# Nanobody design against an HTH-like domain from Phocaeicola vulgatus

Target, an HTH-like domain-containing protein from Phocaeicola vulgatus: MNIDELAQKLEKMFNSGENKNAMTQLFMIIYYDEITRLCQKEFYSINSFCRTLQEKAHLSGKTYYIELRKGYKLAKYVKVRTEYINHW

Starting binder, a 122-residue nanobody: QVQLQESGGGLVQAGGSLRLSCAASGNIFDILHTGWYRQAPGKEREFVAGISSGGYTKYADSVKGRFTISRDNAKNTVYLQMNSLKPEDTAVYYCAVMTIDDPDNGDEGDYWGQGTQVTVSS

Backbone model:
Amino acid sequence: MNIDELAQKLEKMFNSGENKNAMTQLFMIIYYDEITRLCQKEFYSINSFCRTLQEKAHLSGKTYYIELRKGYKLAKYVKVRTEYINHW
Amino acid sequence: QVQLQESGGGLVQAGGSLRLSCAASGNIFDILHTGWYRQAPGKEREFVAGISSGGYTKYADSVKGRFTISRDNAKNTVYLQMNSLKPEDTAVYYCAVMTIDDPDNGDEGDYWGQGTQVTVSS
């Protein structure tokens, strides 16, 4: 999966009607392994990946990359309930 | 926190070789990728080579075919083998790591070594 495909999934979750901050963090938790693999392959920093992702997903605020980074940092401590992994 | 210790710099004649080492300690499992950068007098710092924790490598065009980056996971050390050295390779060489626990630094590196001088005489 490339960054454009991830951005499409993020945009869908962001515009789901749920809380935008929660969906932004949840997206990073769900796709943690894929995002890590892509940053390794394409030599992104986590910060630069999140900024690029915010732009490509057309998020409505300038600081959602901060919520993306928070979700990424949280991901190693949590599991997503099974019913929400492929929900969107 | 990651600490980096560089070694292997020195003076060498054109056509010669050097091997730089970058030993990492601390939160080494947080390292996403390790890069080598260089800065010559009067020039901006430039990327030389990088290696990710997944084993992917990347090189600046100016060093492709002459430089090889590698990693010894048992020693937590990244190497830069520099062959066919030219006077234009003269610079201070820095290693840097980007970590998954990004401390809000720029896109090049979260933690940096002190640098090691490489001087290539003609």
């Amino acid at each position: 999966m490339n960054i454009d495909e991830l951005a499409q999934k993020l945009e869908k979750m962001f515009n789901s009607g749920e809380n935008k901050n929660a969906m932004t963090q949840l997206f990073m938790i769900i796709y943690y392994d894929e995002i890590t693999r892509l940053c390794q392959k394409e030599f992104y920093s986590i910060n630069s990946f999140c900024r690029t992702l915010q732009e490509k997903a057309h998020l409505s605020g300038k600081t959602y990359y901060i919520e993306l980074r928070k979700g990424y940092k949280l991901a190693k401590y949590v599991k997503v309930r099974t019913e929400y992994i492929n929900h969107w | 926190q990651v600490q980096l210790q560089e070694s292997g710099g020195g003076l060498v004649q054109a056509g010669g070789s050097l091997r730089l080492s970058c030993a990492a300690s601390g939160n080494i499992f947080d390292i996403l990728h390790t890069g080598w950068y260089r800065q010559a007098p009067g020039k901006e710092r430039e990327f030389v080579a990088g290696i990710s924790s997944g084993g992917y490598t990347k090189y600046a065009d100016s060093v492709k075919g002459r430089f090889t980056i590698s990693r010894d996971n048992a020693k937590n050390t990244v190497y830069l083998q520099m062959n066919s050295l030219k006077p234009e390779d003269t610079a201070v060489y820095y290693c840097a790591v980007m970590t998954i626990d990004d401390p809000d630094n720029g896109d090049e590196g979260d933690y940096w070594g002190q640098g090691t001088q490489v001087t290539v005489s003609s």

Residues are numbered sequentially along each chain, without an antibody numbering scheme. The site runs from the target's helical residues Cys39, Gln40 and Lys41, through the Phe43–Ser45 loop, to Ile46 and Asn47. It also takes in a basic helical face around Arg69, Tyr72, Lys73 and Lys76. The nanobody's CDR1 and CDR2 begin around target Gln40 and Phe43, while CDR3 reaches from Ser45 to the basic face.

All structures and binding effects described here are computer predictions, not laboratory measurements. Each variant is built from and compared with the best design so far, and substitutions are always in the binder.

## 1. D101E + G106N

In CDR3, Asp101 grazes target Lys73, and Gly106 has no stable contact. The predicted effect is positive, and both substitutions are carried forward. Glu101 lightly touches target Lys73 and Lys76, while Asn106 brushes Asn47. A longer acid may suit the lysines, but such faint contacts explain little.

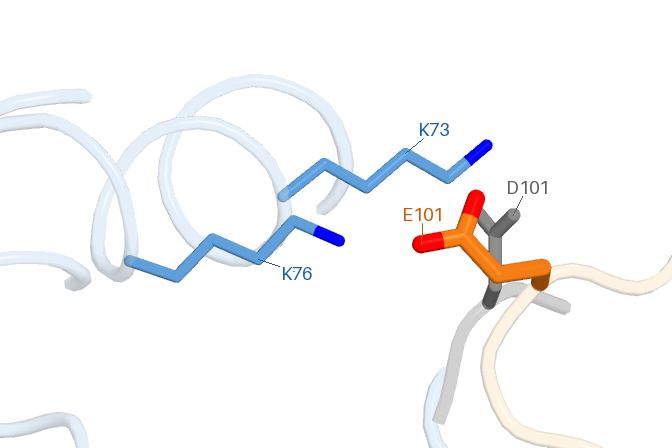
D101E beside target Lys73 and Lys76, with the old side chain gray, the new one orange and target residues blue. Throughout, dashed lines are the polar contacts of just the one model drawn; some don't hold up in repeat predictions, and the text doesn't count them.

## 2. S53E + D102Y

Ser53 in CDR2 hydrogen-bonds to target Gln40, and the backbone of Asp102 to Arg69. The pair has a negative predicted effect and is dropped. Both bonds disappear, leaving Glu53 and Tyr102 only glancing contacts. New salt bridges from binder Asp104 and Asp107 to target Lys73 and Arg69 apparently cannot compensate.

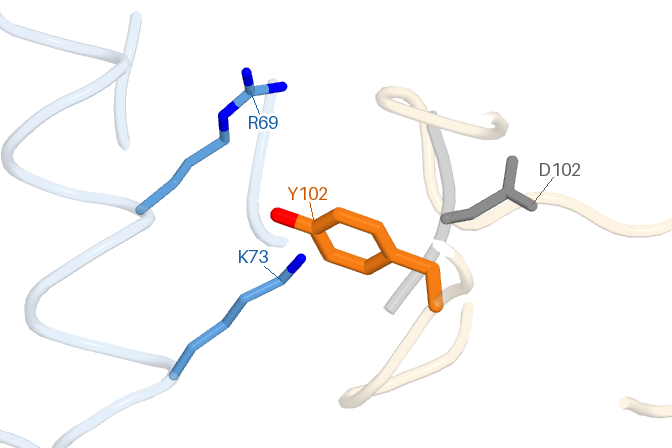
D102Y with target Arg69 and Lys73.

## 3. H33F + N105D + N106G

His33 in CDR1 packs against target Phe43 and hydrogen-bonds to the Cys39 and Tyr44 backbones. Asn105 and Asn106 skim target Asn47. Here the predicted effect is negative. Phe33 lies against target Phe43 and Tyr44, but its ring cannot replace histidine's hydrogen bonds, a plausible cost. Asp105 makes no lasting contact, and binder Asp102 loses its bond to Arg69.

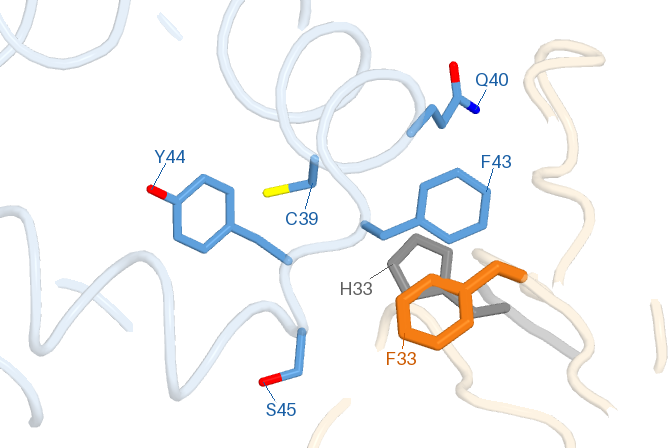
H33F among target Cys39, Phe43 and Tyr44.

## 4. H33Y + S53T + I100W

His33 and Ser53 supply hydrogen bonds around target Gln40 and Phe43, and Ile100 in CDR3 rests on Tyr72. The predicted effect is strongly negative. No reliable binding arrangement emerges, so contacts cannot be read. The larger rings may crowd the interface, although no substitution can be blamed individually.

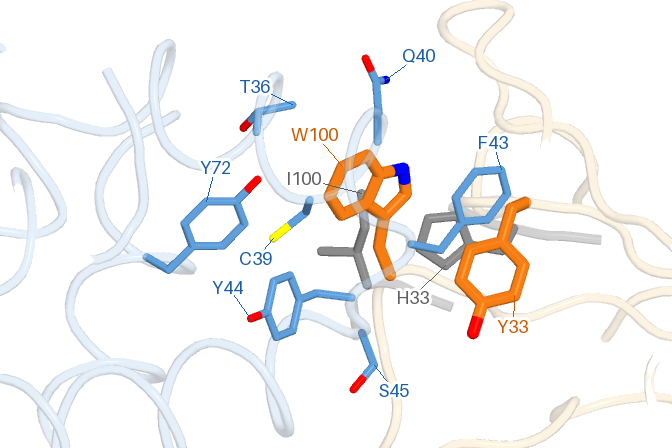
H33Y and I100W with target Phe43, Tyr44 and Tyr72.

## 5. G54S + M98N

Gly54 in CDR2 lies just within reach of target Gln40, and Met98 in CDR3 packs against Ser45. The predicted effect is neutral, so neither is kept. Ser54 fits more closely against Gln40, while Asn98 draws back from Ser45. Binder Asp107 gains a hydrogen bond to Ser45 and Asp102 loses its bond to Arg69, so gains and losses may cancel.

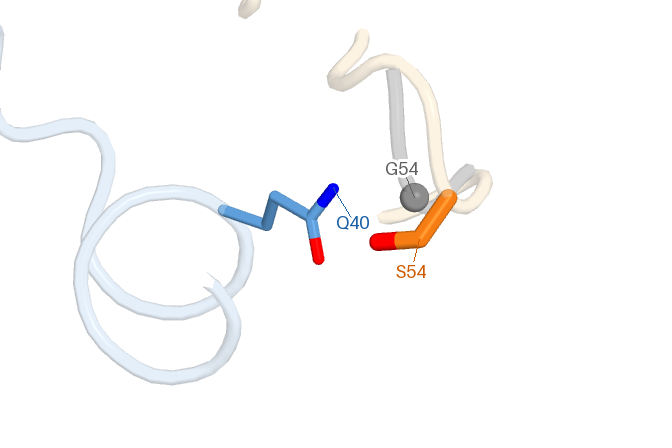
G54S next to target Gln40.

## 6. S52G + E101Q

Ser52 in CDR2 sits against target Gln40 and Phe43 and hydrogen-bonds to the Gln40 backbone. Glu101 grazes Lys73 and Lys76. Together the substitutions have a large negative predicted effect. Gly52 retains only faint contact, and binder Tyr56 leaves Gln40. Gln101 packs against Lys73 but has no charge to complement it. Either the missing serine or the missing charge could matter.

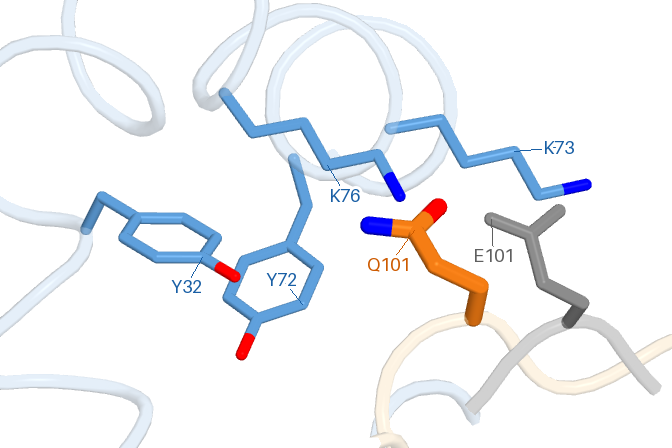
E101Q near target Tyr72, Lys73 and Lys76.

## 7. I51L + E101D

Ile51 in CDR2 only brushes target Phe43, and Glu101 is in loose contact with the lysines. The predicted effect comes out negative. Leu51 remains peripheral, while Asp101 actually forms a salt bridge with target Lys76. The contacts do not explain this decline.

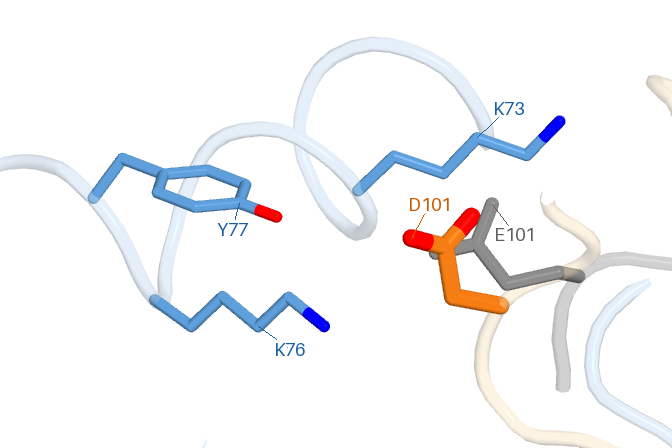
E101D with target Lys73, Lys76 and Tyr77.

## 8. I51Y + G54D + N105D

Ile51, Gly54 and Asn105 make marginal contact with target Phe43, Gln40 and Asn47, respectively. This variant's predicted effect is strongly negative. The binder shifts without the new side chains gaining any hold. Its Ser52 and Asp102 lose their hydrogen bonds, and Tyr56 leaves target Gln40. Added bulk or charge in CDR2 may displace the loop.

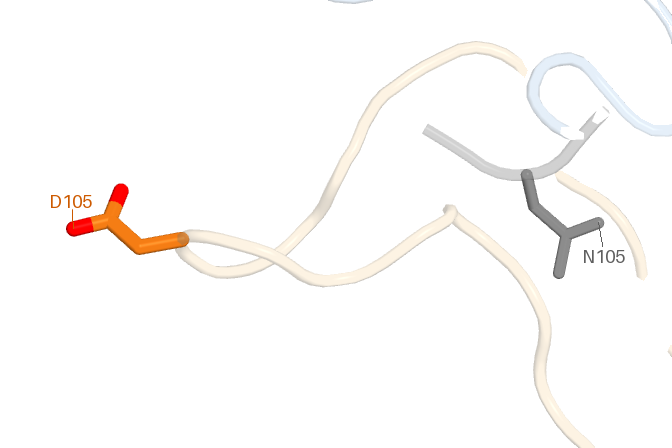
N105D, with the old binder laid onto the new pose and no target residue close enough to draw.

## 9. G54A + D102L + D110E

Gly54 skims target Gln40, the Asp102 backbone bonds to Arg69, and Asp110 in CDR3 has no consistent partner. The predicted effect is positive, and all three join the best design so far.

The binder repositions. Leu102 packs against target Ile46, Arg69 and Lys73, probably using the greasy stems of the basic side chains. Glu110, longer than aspartate, hydrogen-bonds to target Ser45 and Asn47. Binder Asp104 forms a salt bridge with Lys73, and His33 now packs against Tyr44. Ala54 stays peripheral. These gains seem to outweigh the loss of the Ser52 hydrogen bond and Tyr56 packing at target Gln40.

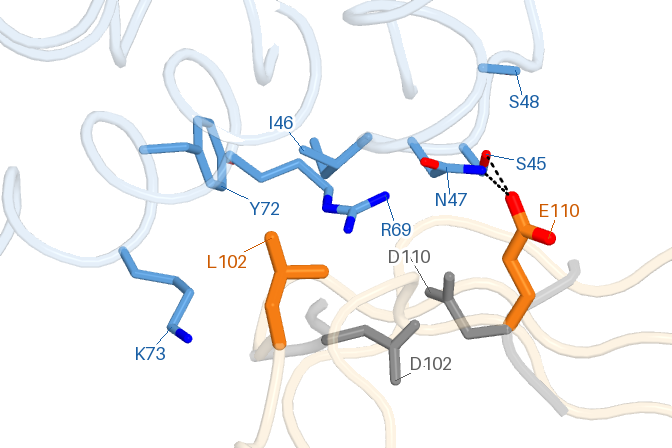
D102L and D110E with target Ser45, Ile46, Asn47, Arg69 and Lys73, the old binder laid onto the new pose.

## 10. L32F + S52K + Y56P

Leu32 in CDR1 nestles against target Cys39, Gln40 and Ile46. In CDR2, Ser52 contacts Gln40 and Phe43, and Tyr56 covers Lys41 and Phe43. A strongly negative predicted effect follows, and the binder cannot be placed with confidence. Lysine may be too long for serine's space, proline removes an aromatic surface, and phenylalanine adds bulk.

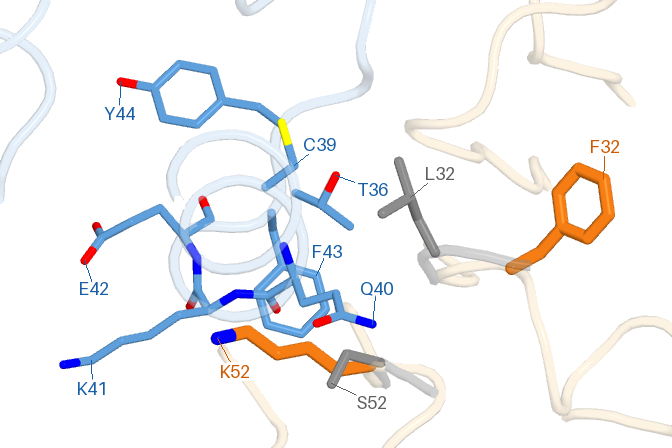
L32F and S52K near target Cys39, Gln40 and Phe43, with the variant laid onto the earlier design's pose.

## 11. G50T + Y56G

Gly50 in CDR2 grazes target Phe43, while Tyr56 lies against both Phe43 and Lys41. The predicted effect is again strongly negative. No dependable complex is modelled. Removing the ring probably uncovers Phe43, though threonine could also intrude where glycine leaves room.

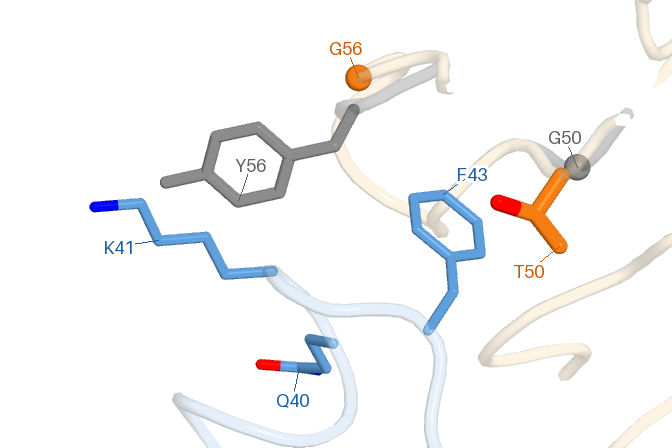
Y56G and G50T with target Gln40, Lys41 and Phe43, the variant laid onto the earlier design's pose.

## 12. Y56F + I100V

Tyr56 covers target Lys41 and Phe43, and Ile100 now touches Thr36 as well as Tyr72. The predicted effect is negligible, and the best design so far stands. Phe56 preserves the packing, suggesting that the ring matters more than its hydroxyl. Val100 gives up Thr36 but keeps Tyr72.

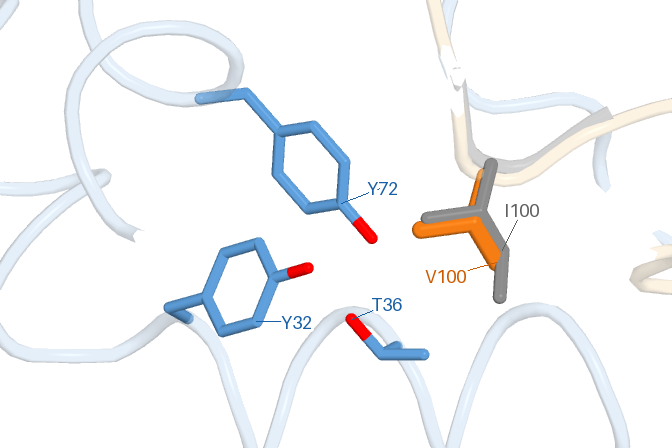
I100V with target Tyr32, Thr36 and Tyr72.

## 13. H33Y + S53Y + E110Y

His33 hydrogen-bonds to the target's Tyr44 backbone, Ser53 to Gln40, and Glu110 to Ser45 and Asn47. The three tyrosines have a strongly negative predicted effect. Tyr33 keeps its packing and bonds to the Phe43 backbone instead, but Tyr53 only skims Gln40 and Tyr110 has no stable contact. The large rings seem poorly shaped to replace those polar links, despite new backbone bonds elsewhere.

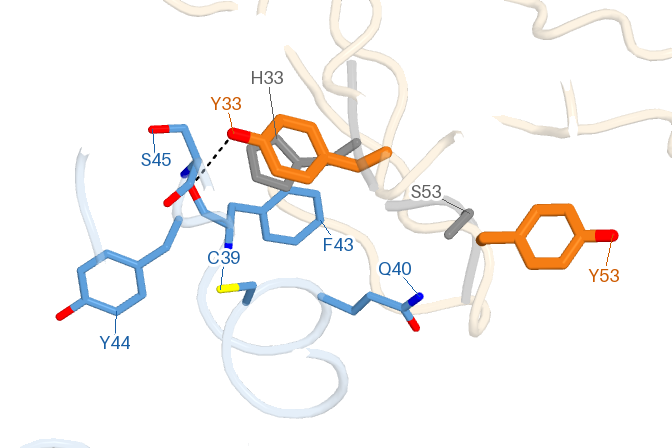
H33Y and S53Y around target Gln40, Phe43 and Tyr44.

## 14. L32F + E110G

Leu32 packs against target Cys39, Gln40 and Ile46, while Glu110 holds Ser45 and Asn47. The predicted effect is large and negative. Phe32 keeps leucine's partners, but Gly110 loses contact. CDR3 also loosens: Ile100 leaves target Tyr72, and Leu102 and Asp107 lose contacts with Arg69. Glu110 may therefore help position the loop, although Phe32 could share the blame.

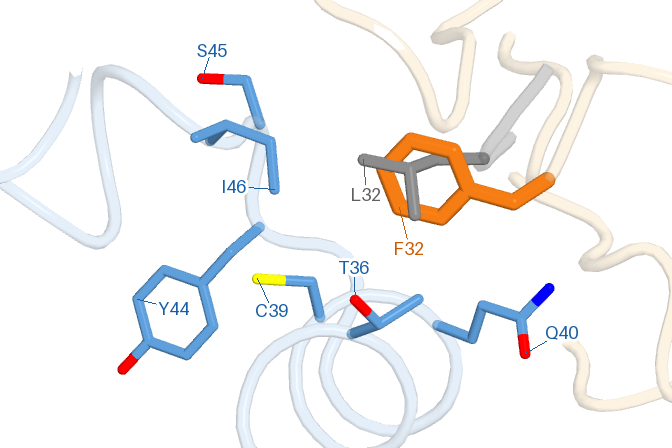
L32F among target Cys39, Gln40 and Ile46.

## 15. F29S + I100A

Phe29 in CDR1 has no regular target contact, and Ile100 rests on target Thr36 and Tyr72. The predicted effect is positive, so both are carried forward. Ser29 also stays off the target, Ala100 still meets Tyr72, and binder Leu32 loses Cys39. No added contact explains the gain. A smaller residue may let CDR3 settle better, or Ser29 may act indirectly.

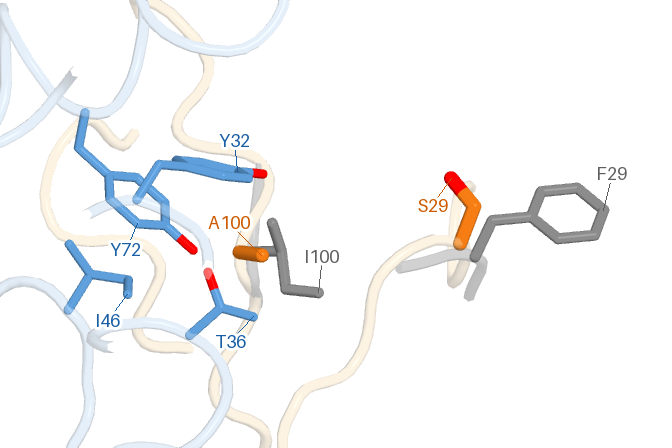
I100A and F29S with target Thr36, Ile46 and Tyr72.

## 16. D30S + H33T + M98F

Asp30 in CDR1 makes no stable contact. His33 packs against target Phe43 and Tyr44 and bonds to the Tyr44 backbone, while Met98 touches Ser45. The predicted effect is neutral, and none is retained. Thr33 contacts Gln40 and Phe43 without that bond, and binder Glu110 loses its bond to target Asn47. Phe98 reaches Tyr44, and the binder's Phe47 meets Phe43, so extra aromatic packing may offset the losses.

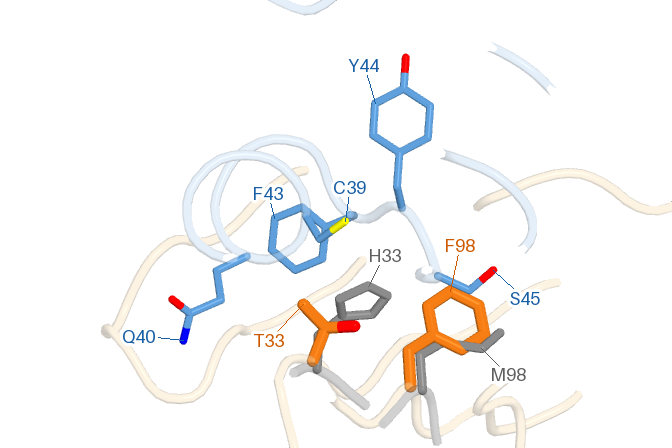
H33T and M98F with target Gln40, Phe43, Tyr44 and Ser45.

## 17. H33L + A100E

His33 combines packing with its bond to the target's Tyr44 backbone, and Ala100 touches Tyr72. For this pair the predicted effect is negative. Leu33 packs but cannot form the bond, while Glu100 keeps Tyr72 and hydrogen-bonds to target Tyr32. Binder Ser52 and Tyr56 lose their packing against Phe43, and Asp107 its backbone bond to Arg69, which probably costs more than the new contacts provide.

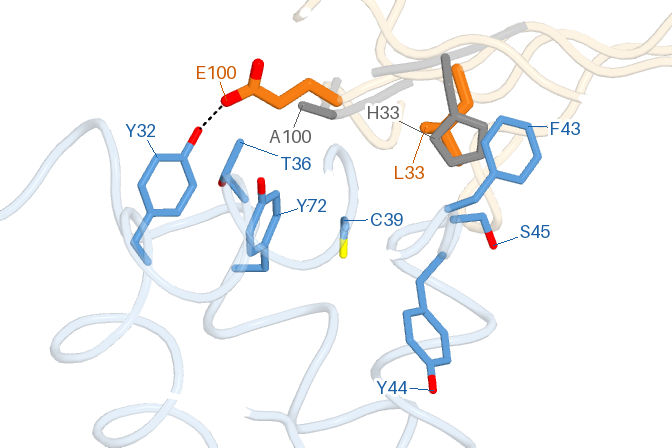
H33L and A100E with target Tyr32, Phe43, Tyr44 and Tyr72.

## 18. L32H + E108S

Leu32 lies against target Gln40 and Ile46, and Glu108 in CDR3 against Asn47. The predicted effect is strongly negative. Both new residues keep these partners, and His32 adds Thr36. However, binder His33 loses its packing against Tyr44 and Glu110 its bond to Asn47, even as CDR3 gains contacts at Tyr72 and Lys73. A polar ring may suit the surface at Ile46 poorly, but Ser108 could also contribute.

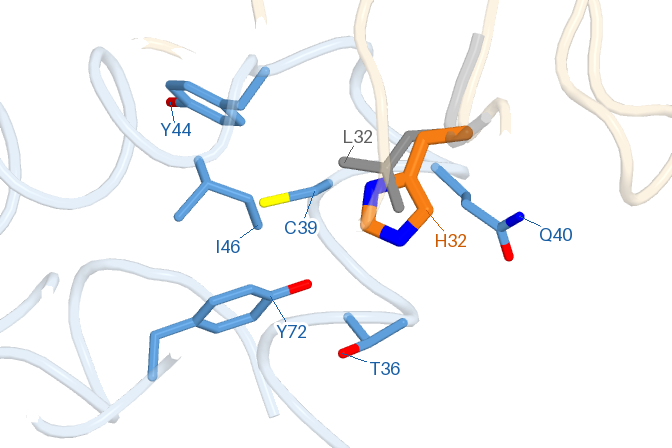
L32H with target Thr36, Gln40 and Ile46.

## The final design

The best design overall is variant 15, which carries F29S + G54A + I100A + D101E + D102L + G106N + D110E. Its interface is modelled with confidence, and its predicted binding is far better than at the start.

Final sequence: QVQLQESGGGLVQAGGSLRLSCAASGNISDILHTGWYRQAPGKEREFVAGISSAGYTKYADSVKGRFTISRDNAKNTVYLQMNSLKPEDTAVYYCAVMTAELPDNNDEGEYWGQGTQVTVSS

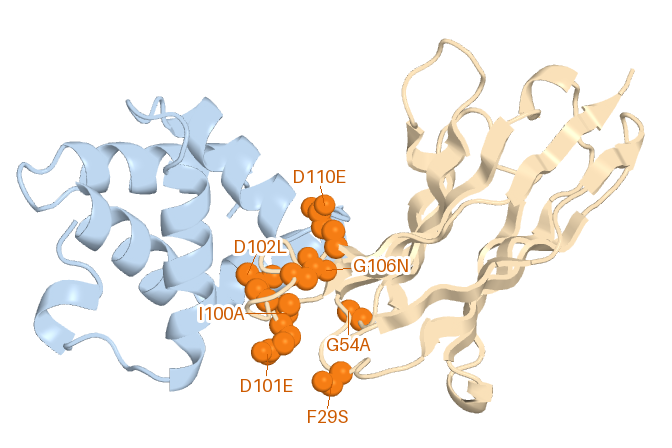
The whole final complex, with the target pale blue, the binder pale orange and side chains that differ from the start as orange spheres.

## What this target wants from a binder

Because substitutions come in groups, preferences at single positions are inferences. Around target Gln40 and Phe43, the predictions favor serines at binder positions 52 and 53, an aromatic ring at 56, and Lys58 packing against Phe43. Leucine at 32 suits target Ile46. Histidine at 33 offers both packing and a bond to the Tyr44 backbone, though threonine is tolerated alongside Phe98.

In CDR3, the predictions favor a small nonpolar residue at 100 against target Tyr72, leucine at 102 against Ile46 and Lys73, and glutamate at 110 bonding to Ser45 and Asn47. Acids complement the basic face: binder Glu101, Asp104 and Asp107 finish in salt bridges with target Lys76, Lys73 and Arg69, respectively.

The predictions disfavor variants with rings at binder position 32, phenylalanine or tyrosine at 33, bulky residues at 52, 53 or 100, or substitutions at 51. They also weigh against losing the ring at 56 or the glutamate at 110. An extra salt bridge or hydrogen bond is not enough by itself, particularly when the hold on target Gln40 and the Phe43–Ser45 loop weakens.